# Mutating a helical minibinder against calmodulin

The surface covered by the starting binder lay mainly on the C-terminal lobe of calmodulin, where a cleft rich in methionine, leucine and phenylalanine is bordered by glutamates. The target was this calcium sensor from the fungal group leotiomyceta, and the binder was a 94-residue minibinder.

Target sequence: MADSLTEEQVSEFKEAFSLFVSPGQITTKELGTVMRSLGQNPSESELQDMINEVDADNNGTIDFPEFLTMMARKMKDTDSEEEIREAFKVFDRDNNGFISAAELRHVMTSIGEKLTDEEVDEMIREADQDGDGRIDYNEFVQLMMQK

Starting binder sequence: SDEEDDEEFRAFMRELGLDPGNRFLRLLFRLRNRFRRRRRWAMRMVRIIQREMEENGRNLRGLAREFQDLAEKYFALSRFMDKLLERAIRRAQQ

The predicted pose of the binder on its target:
């Protein structure tokens, strides 16, 4: 599935860009603020690398087309271990180190997805490598980091 | 929409040479797309709230954090569905 920016997303990013730049360019400090608002936590060196990738004149700022290109690429970044660790907490509500069928069903119901027992069991079976009927932390990390 | 997701799913399965009647793959595909859309919505809300704080000086950081947490939740859910889908596709292709 292509995750290219829609016209609505372009409008929203254009609005955000106008909040943080003068005169229509963005600095590493401003970029960091926007990235954190989108759920990312880049380091200062990562922010500088992003600006360098799209800033052909190397003046330490970027314009709106460069900002759009950078945001489209960054929205596809899925490899942070910290994000995966926090993701496990979404599922393991009892902090017992496992995701059971009951916990998965509870999470899905809490967000309005009513799954049958068979559907929940199939999901657990697909994730569960050792066949104990639960997903432990190591299995979850391996699943979420595959590829 | 569900109809758009179903059309996309059938095309996806046809490209892979797999049965578009596979209900488990359809479920994972639909949920992944729904959670991706919900994450995008939550992030849109974060941006709108940050604009309000900057233009009008309101302290809405707590509300922004709530939508950030919601976006993180939907990211985790969508990635989980996507990875299950990948694994189930490989199993179906054996």
């Amino acid at each position: 599935m292509a995750d290219s920016l829609t016209e609505e997303q372009v409008s929203e990013f254009k609005e955000a860009f106008s909040l943080f730049v003068s005169p229509g360019q963005i600095t590493t400090k401003e970029l960091g603020t926007v990235m954190r608002s989108l759920g990312q936590n880049p380091s200062e060196s990562e922010l500088q690398d992003m600006i360098n990738e799209v800033d052909a004149d190397n003046n330490g700022t970027i314009d709106f087309p460069e900002f759009l290109t950078m945001m489209a690429r960054k929205m596809k970044d899925t490899d942070s271990e910290e994000e995966i660790r926090e993701a496990f907490k979404v599922f393991d509500r009892d902090n017992n180190g496992f995701i059971s069928a009951a916990e998965l069903r509870h999470v899905m119901t809490s967000i309005g997805e009513k799954l049958t027992d068979e559907e929940v069991d199939e999901m657990i079976r697909e994730a569960d490598q050792d066949g104990d009927g639960r997903i432990d932390y190591n299995e979850f990390v391996q699943l979420m980091m595959q590829k | 929409s569900d109809e758009e997701d179903d059309e996309e799913f059938r095309a996806f399965m046809r490209e892979l040479g797999l049965d578009p009647g596979n209900r488990f793959l359809r479920l994972l595909f639909r949920l992944r797309n729904r959670f991706r859309r919900r994450r995008r919505w939550a992030m849109r809300m974060v941006r709108i709230i940050q604009r309000e704080m900057e233009e009008n000086g309101r302290n809405l950081r707590g509300l922004a954090r709530e939508f950030q947490d919601l976006a993180e939740k939907y990211f985790a859910l969508s990635r989980f569905m996507d990875k299950l889908l990948e694994r189930a596709i490989r199993r179906a292709q054996q």

The binder's third helix placed L77, F80, M81 and L84 in the cleft, while arginines on its second and third helices met target E113 and E126 at the rim. All structures and binding effects described here were predicted by a model, and experiments might show otherwise. Each round was compared with the parent sequence, the best design up to that point.

## Round 1: R79I

R79I was predicted to weaken binding and was discarded. Binder R79, on the third helix, had rested against target M144 and hydrogen-bonded to its backbone. Isoleucine kept the packing, but its side chain cannot donate a hydrogen bond, and the binder shifted. The polar link probably helped to position the helix.

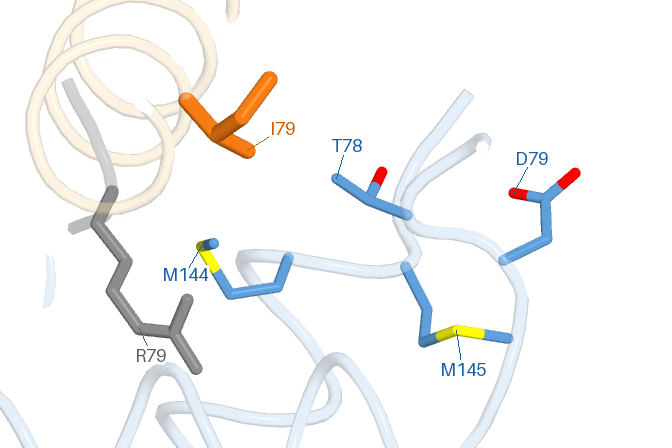
R79I beside target D79, M144 and M145, with the old side chain gray, the new one orange and target residues blue. Here and below, any dashes link polar atoms that lie close in one sampled model; a bond that most other predictions lack is treated as absent in the text.

## Round 2: R51E+M81V

With R51E+M81V, predicted binding was essentially unchanged, and the parent sequence stayed. Binder R51, on the second helix, had only grazed target L19, and glutamate found no lasting partner. Binder M81 had packed against target M108 and M123, whereas the shorter valine just reached M123. As the binder moved, its L31 replaced its L27 against M123, which may have compensated.

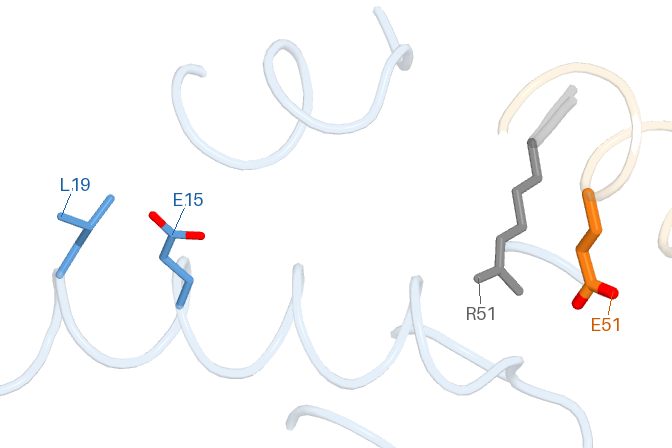
R51E near target E15 and L19.

## Round 3: M81E

M81E ranked about level with the parent sequence and was not adopted. Glutamate only brushed target M108 and M123, and binder L31 again moved onto M123. Burying a charge is usually costly, so position 81 seemed able to withdraw from the cleft with little penalty.

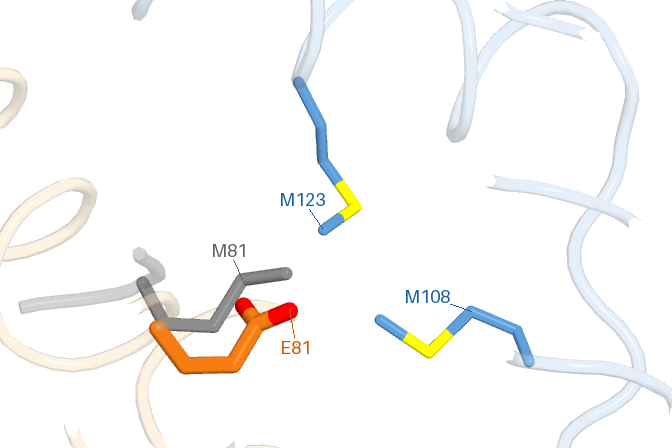
M81E beside target M108 and M123.

## Round 4: R79S+F80Y

R79S+F80Y ranked far lower and was rejected. No reliable complex emerged, leaving only the old contacts to interpret. Binder F80 had occupied a pocket formed by target F91, L104, I135, F140, L143 and M144, where a tyrosine hydroxyl would probably lack a partner. Serine was also likely too short to keep the hydrogen bond from binder position 79 to target M144. Either mutation could have contributed.

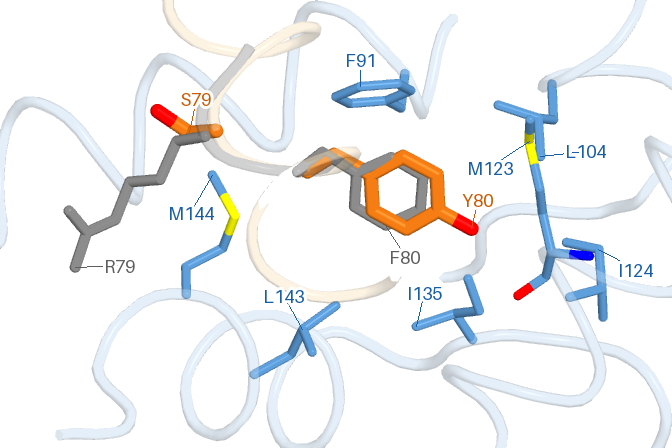
R79S+F80Y laid onto the parent pose, among target residues including F91, L104, I135 and M144.

## Round 5: E66R

E66R was predicted to strengthen binding and entered the parent sequence. Binder E66, on the third helix, had made no steady contact. Arginine lay along target M50 and formed a salt bridge with target E53 in the N-terminal lobe, so the charge reversal plausibly suited this acidic surface. The pose also changed, bringing binder R38 and W41 against target L38, and binder M43 against target M71.

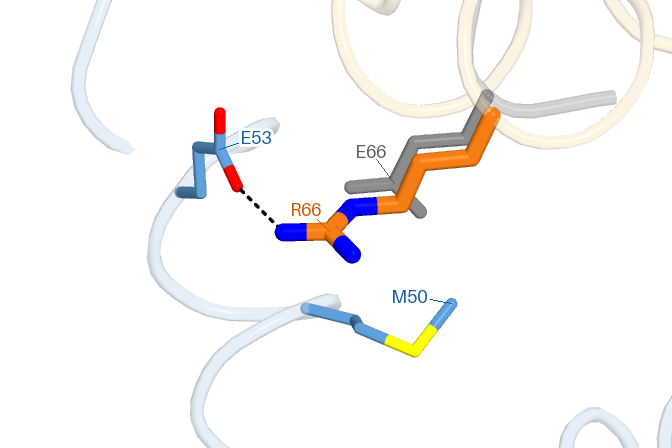
E66R with target M50 and E53, the old binder laid onto the new pose.

## Round 6: Q50E+R66F

Predicted binding was greatly reduced by Q50E+R66F, and both mutations were dropped. Binder Q50, on the second helix, had by now settled against target F67 and L68, and glutamate lost these nonpolar neighbours. Phenylalanine at binder position 66 touched target M35 and M50 but gave up the salt bridge to E53. Both changes made the binder less positive, a likely disadvantage against an acidic target, though their effects could not be separated.

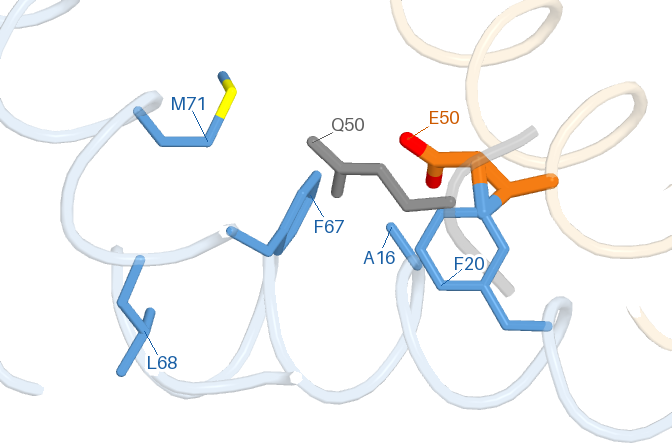
Q50E near target F67, L68 and M71.

## Round 7: R38V+K83E

R38V+K83E was predicted to weaken binding sharply and was set aside. The variant could not be placed with confidence. In the parent, binder R38 on the second helix had paired with target E113 and bonded to the backbone of I111. Binder K83 on the third had lain across target L143 and M144 and bonded to Q146. Valine and glutamate probably removed polar anchors from both helices at once.

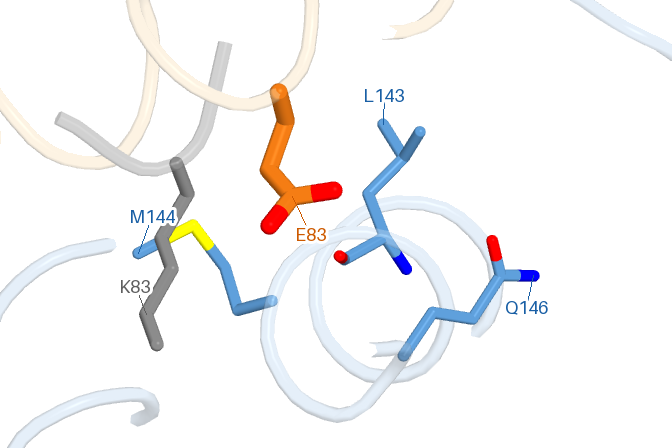
K83E beside target L143, M144 and Q146.

## Round 8: F35W+R44N

F35W+R44N ranked far below the parent sequence, which was retained. The modelled placement was too uncertain to interpret. On the second helix, binder F35 had fitted against target M108, I111 and E113, and binder R44 against target F13. Tryptophan may have been too bulky, asparagine too short, or both.

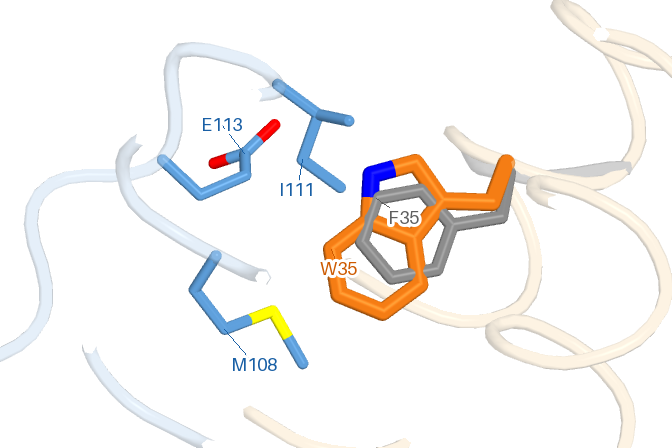
F35W laid onto the parent pose, with target M108, I111 and E113.

## Round 9: I48E

I48E reduced predicted binding and was not kept. Binder I48, on the second helix, had packed against target F13 and F17. Glutamate made no stable contact, and in the altered pose binder R38 and W41 left target L38. The aromatic patch apparently preferred a hydrocarbon to a carboxylate.

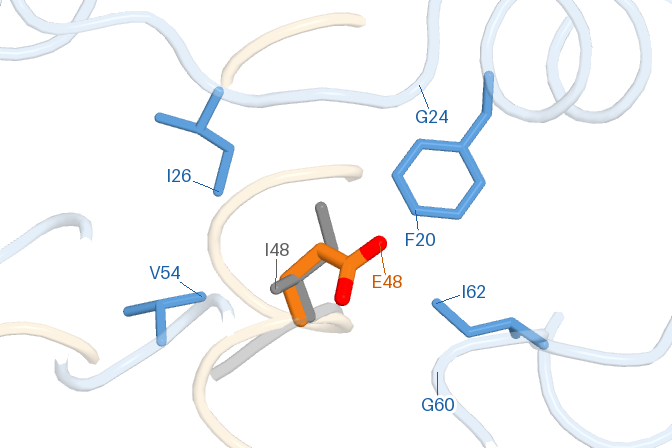
I48E with target F20, I26, V54 and I62, the old binder laid onto the new pose.

## Round 10: E86I

E86I ranked lower, leaving the parent sequence in place. Binder E86, late in the third helix, had lightly touched target Q146 and K147, and isoleucine brushed only Q146. Lost attraction to the lysine may have mattered, but such faint contacts did not fully explain the result.

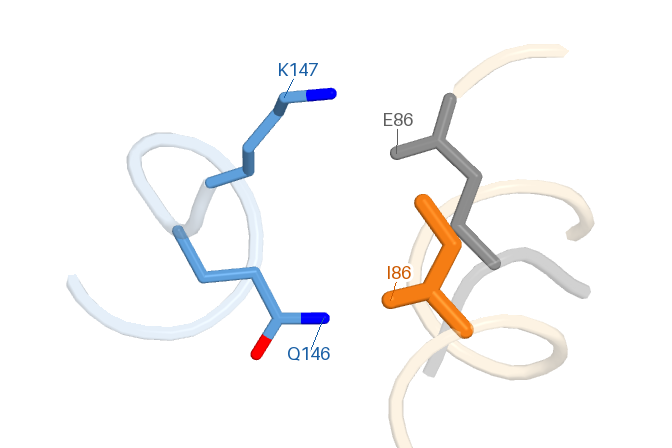
E86I near target Q146 and K147.

## Round 11: R40F+A76V

R40F+A76V improved predicted binding, and both mutations were carried forward. On the third helix, binder V76 met target A87 and V90 as alanine had, perhaps filling the space more snugly. Binder position 40, on the second helix, had no steady contact before or after. Elsewhere, binder E52 and R58 gained contacts with target I26. Neither mutation was tested alone, so the gain belonged to the pair.

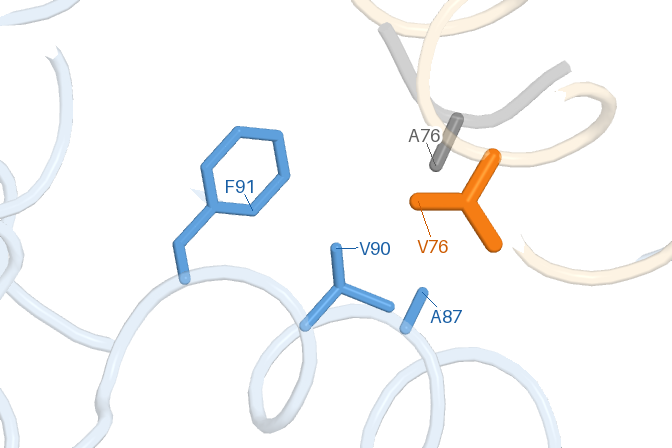
A76V beside target A87, V90 and F91.

## Round 12: R36K

R36K left predicted binding about the same and was not retained. Binder R36, on the second helix, had formed a salt bridge with target D3, which lysine did not maintain. An ion pair so near the target's presumably flexible terminus seemed to contribute little.

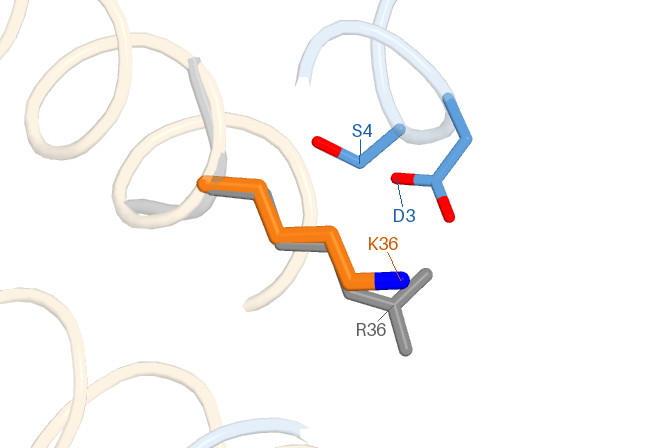
R36K near target D3 and S4.

## Round 13: A64E+L84F

A large fall in predicted binding followed A64E+L84F, and the pair was rejected. No dependable pose was found. Both positions lay on the third helix, where binder A64 had lacked a steady partner and binder L84 had nestled among target M123, E126, A127 and L143. A rigid ring may have overfilled that site, although the added negative charge could also have been responsible.

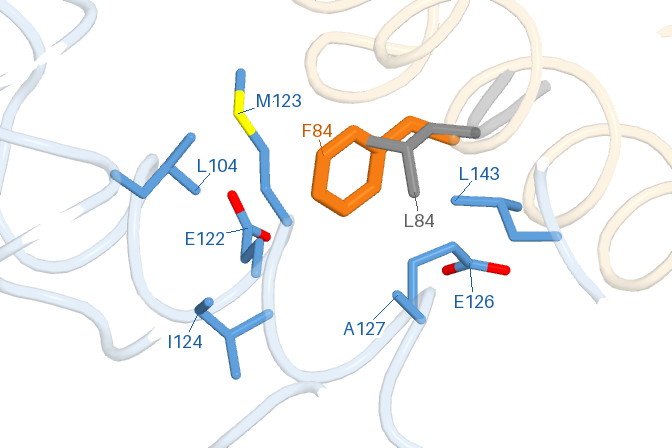
L84F laid onto the parent pose, among target residues including M123, E126, A127 and L143.

## Round 14: E72V+V76F

E72V+V76F made no appreciable difference to predicted binding, so the parent sequence stood. On the third helix, binder position 72 exchanged target M70 for K74. Binder F76 kept target A87 but traded V90 for E86. The site appeared to have room for a ring, with contacts rearranged to no net benefit.

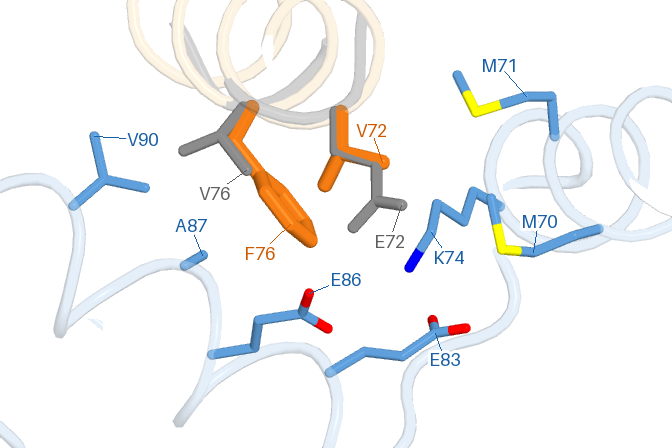
E72V+V76F with target M70, K74, E86, A87 and V90.

## Round 15: W41L

W41L ranked roughly equal to the parent sequence and was not taken up. Binder W41, on the second helix, had spanned target Q9, F13, F17 and L38, while leucine reached only F13 and L38. A smaller hydrophobic side chain apparently sufficed.

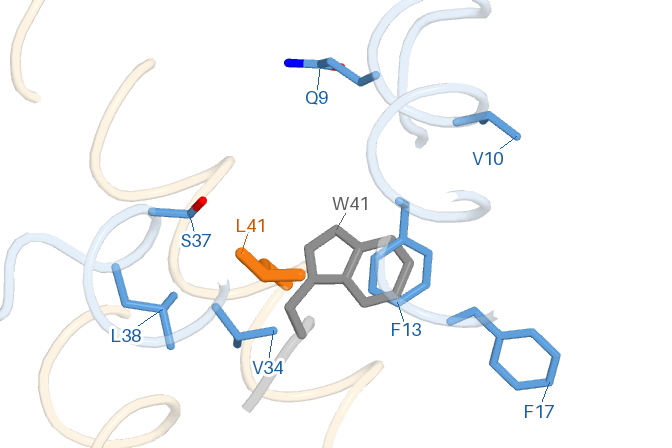
W41L with target Q9, F13, F17 and L38.

## Round 16: R58E+K73R

R58E+K73R was predicted to weaken binding and was discarded. Binder R58, in the loop between the second and third helices, had hydrogen-bonded to the backbone of target I26, whereas glutamate merely skimmed G24. On the third helix, binder K73 had packed against target V90, and arginine instead bonded to target S110. The new bond seemingly failed to offset the losses, but neither mutation could be singled out.

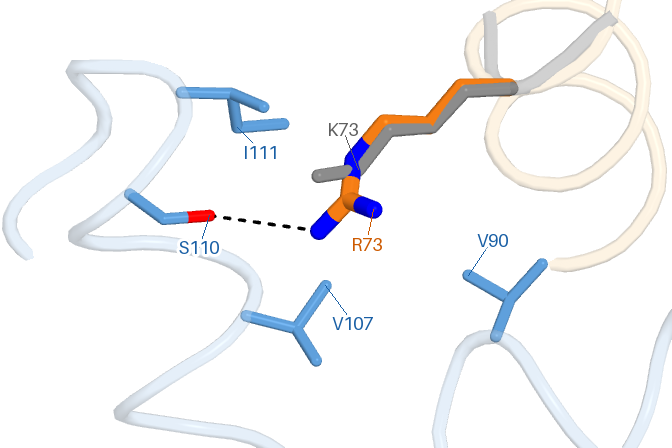
K73R near target V90, V107, S110 and I111.

## Round 17: R39M+W41L

R39M+W41L ranked higher and became the parent sequence. On the second helix, binder M39 lay against target M71 and M75 as arginine had, but without bringing a charge to these methionines. Binder L41 touched target V34 and L38, and binder F40 gained contact with target M75. Because W41L alone had been neutral in the same parent, the gain pointed to R39M, at least alongside L41.

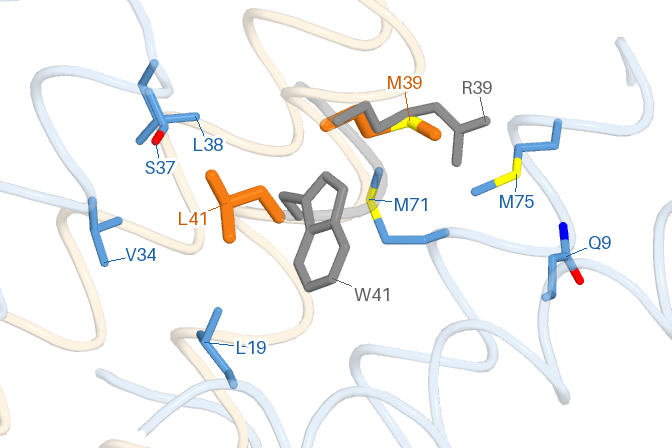
R39M+W41L with target V34, L38, M71 and M75.

## The design with R39M+R40F+W41L+E66R+A76V

The best design overall came from round 17 and included the mutations kept in rounds 5 and 11. It ranked far above the start, with a confidently predicted interface spanning both lobes.

Final binder sequence: SDEEDDEEFRAFMRELGLDPGNRFLRLLFRLRNRFRRRMFLAMRMVRIIQREMEENGRNLRGLARRFQDLAEKYFVLSRFMDKLLERAIRRAQQ

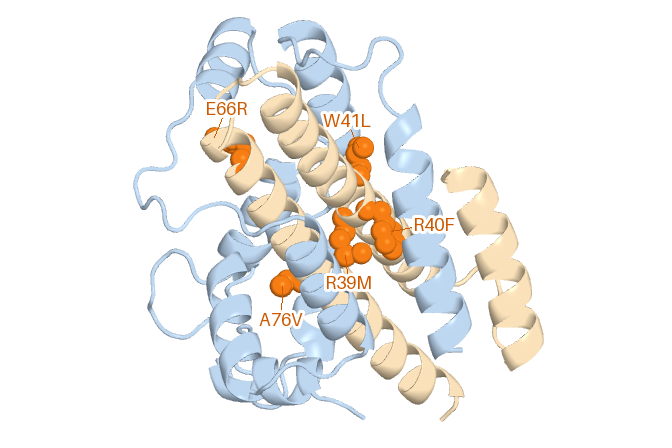
The final complex, with the target pale blue, the binder pale orange and the side chains changed by R39M+R40F+W41L+E66R+A76V as orange spheres.

## What calmodulin wanted from a binder

The predictions favored a hydrophobic core with a largely basic border. In the C-terminal lobe, binder F35, F80 and L84 supplied nonpolar packing, and variants that enlarged them fared much worse, though always with a second mutation present. Around them, binder R38, R79 and K83 offered long, positive side chains that reached backbone oxygens and acidic groups, while binder R34, R87 and R91 engaged target E113 and E126.

Toward the N-terminal lobe and central helix, the predictions favored arginine at binder position 66, opposite target E53, and nonpolar residues at binder positions 39 and 48. Binder F40 and V76 were favored as a pair, while positions 36, 41 and 81 tolerated the substitutions tried singly.

The changes to avoid, on these predictions, were crowding the cleft, removing hydrogen bond donors to the target backbone, and placing glutamate against aromatic patches or in place of basic anchors. Charge still had to suit its surroundings, since binder E86, beside target K147, was preferred to isoleucine.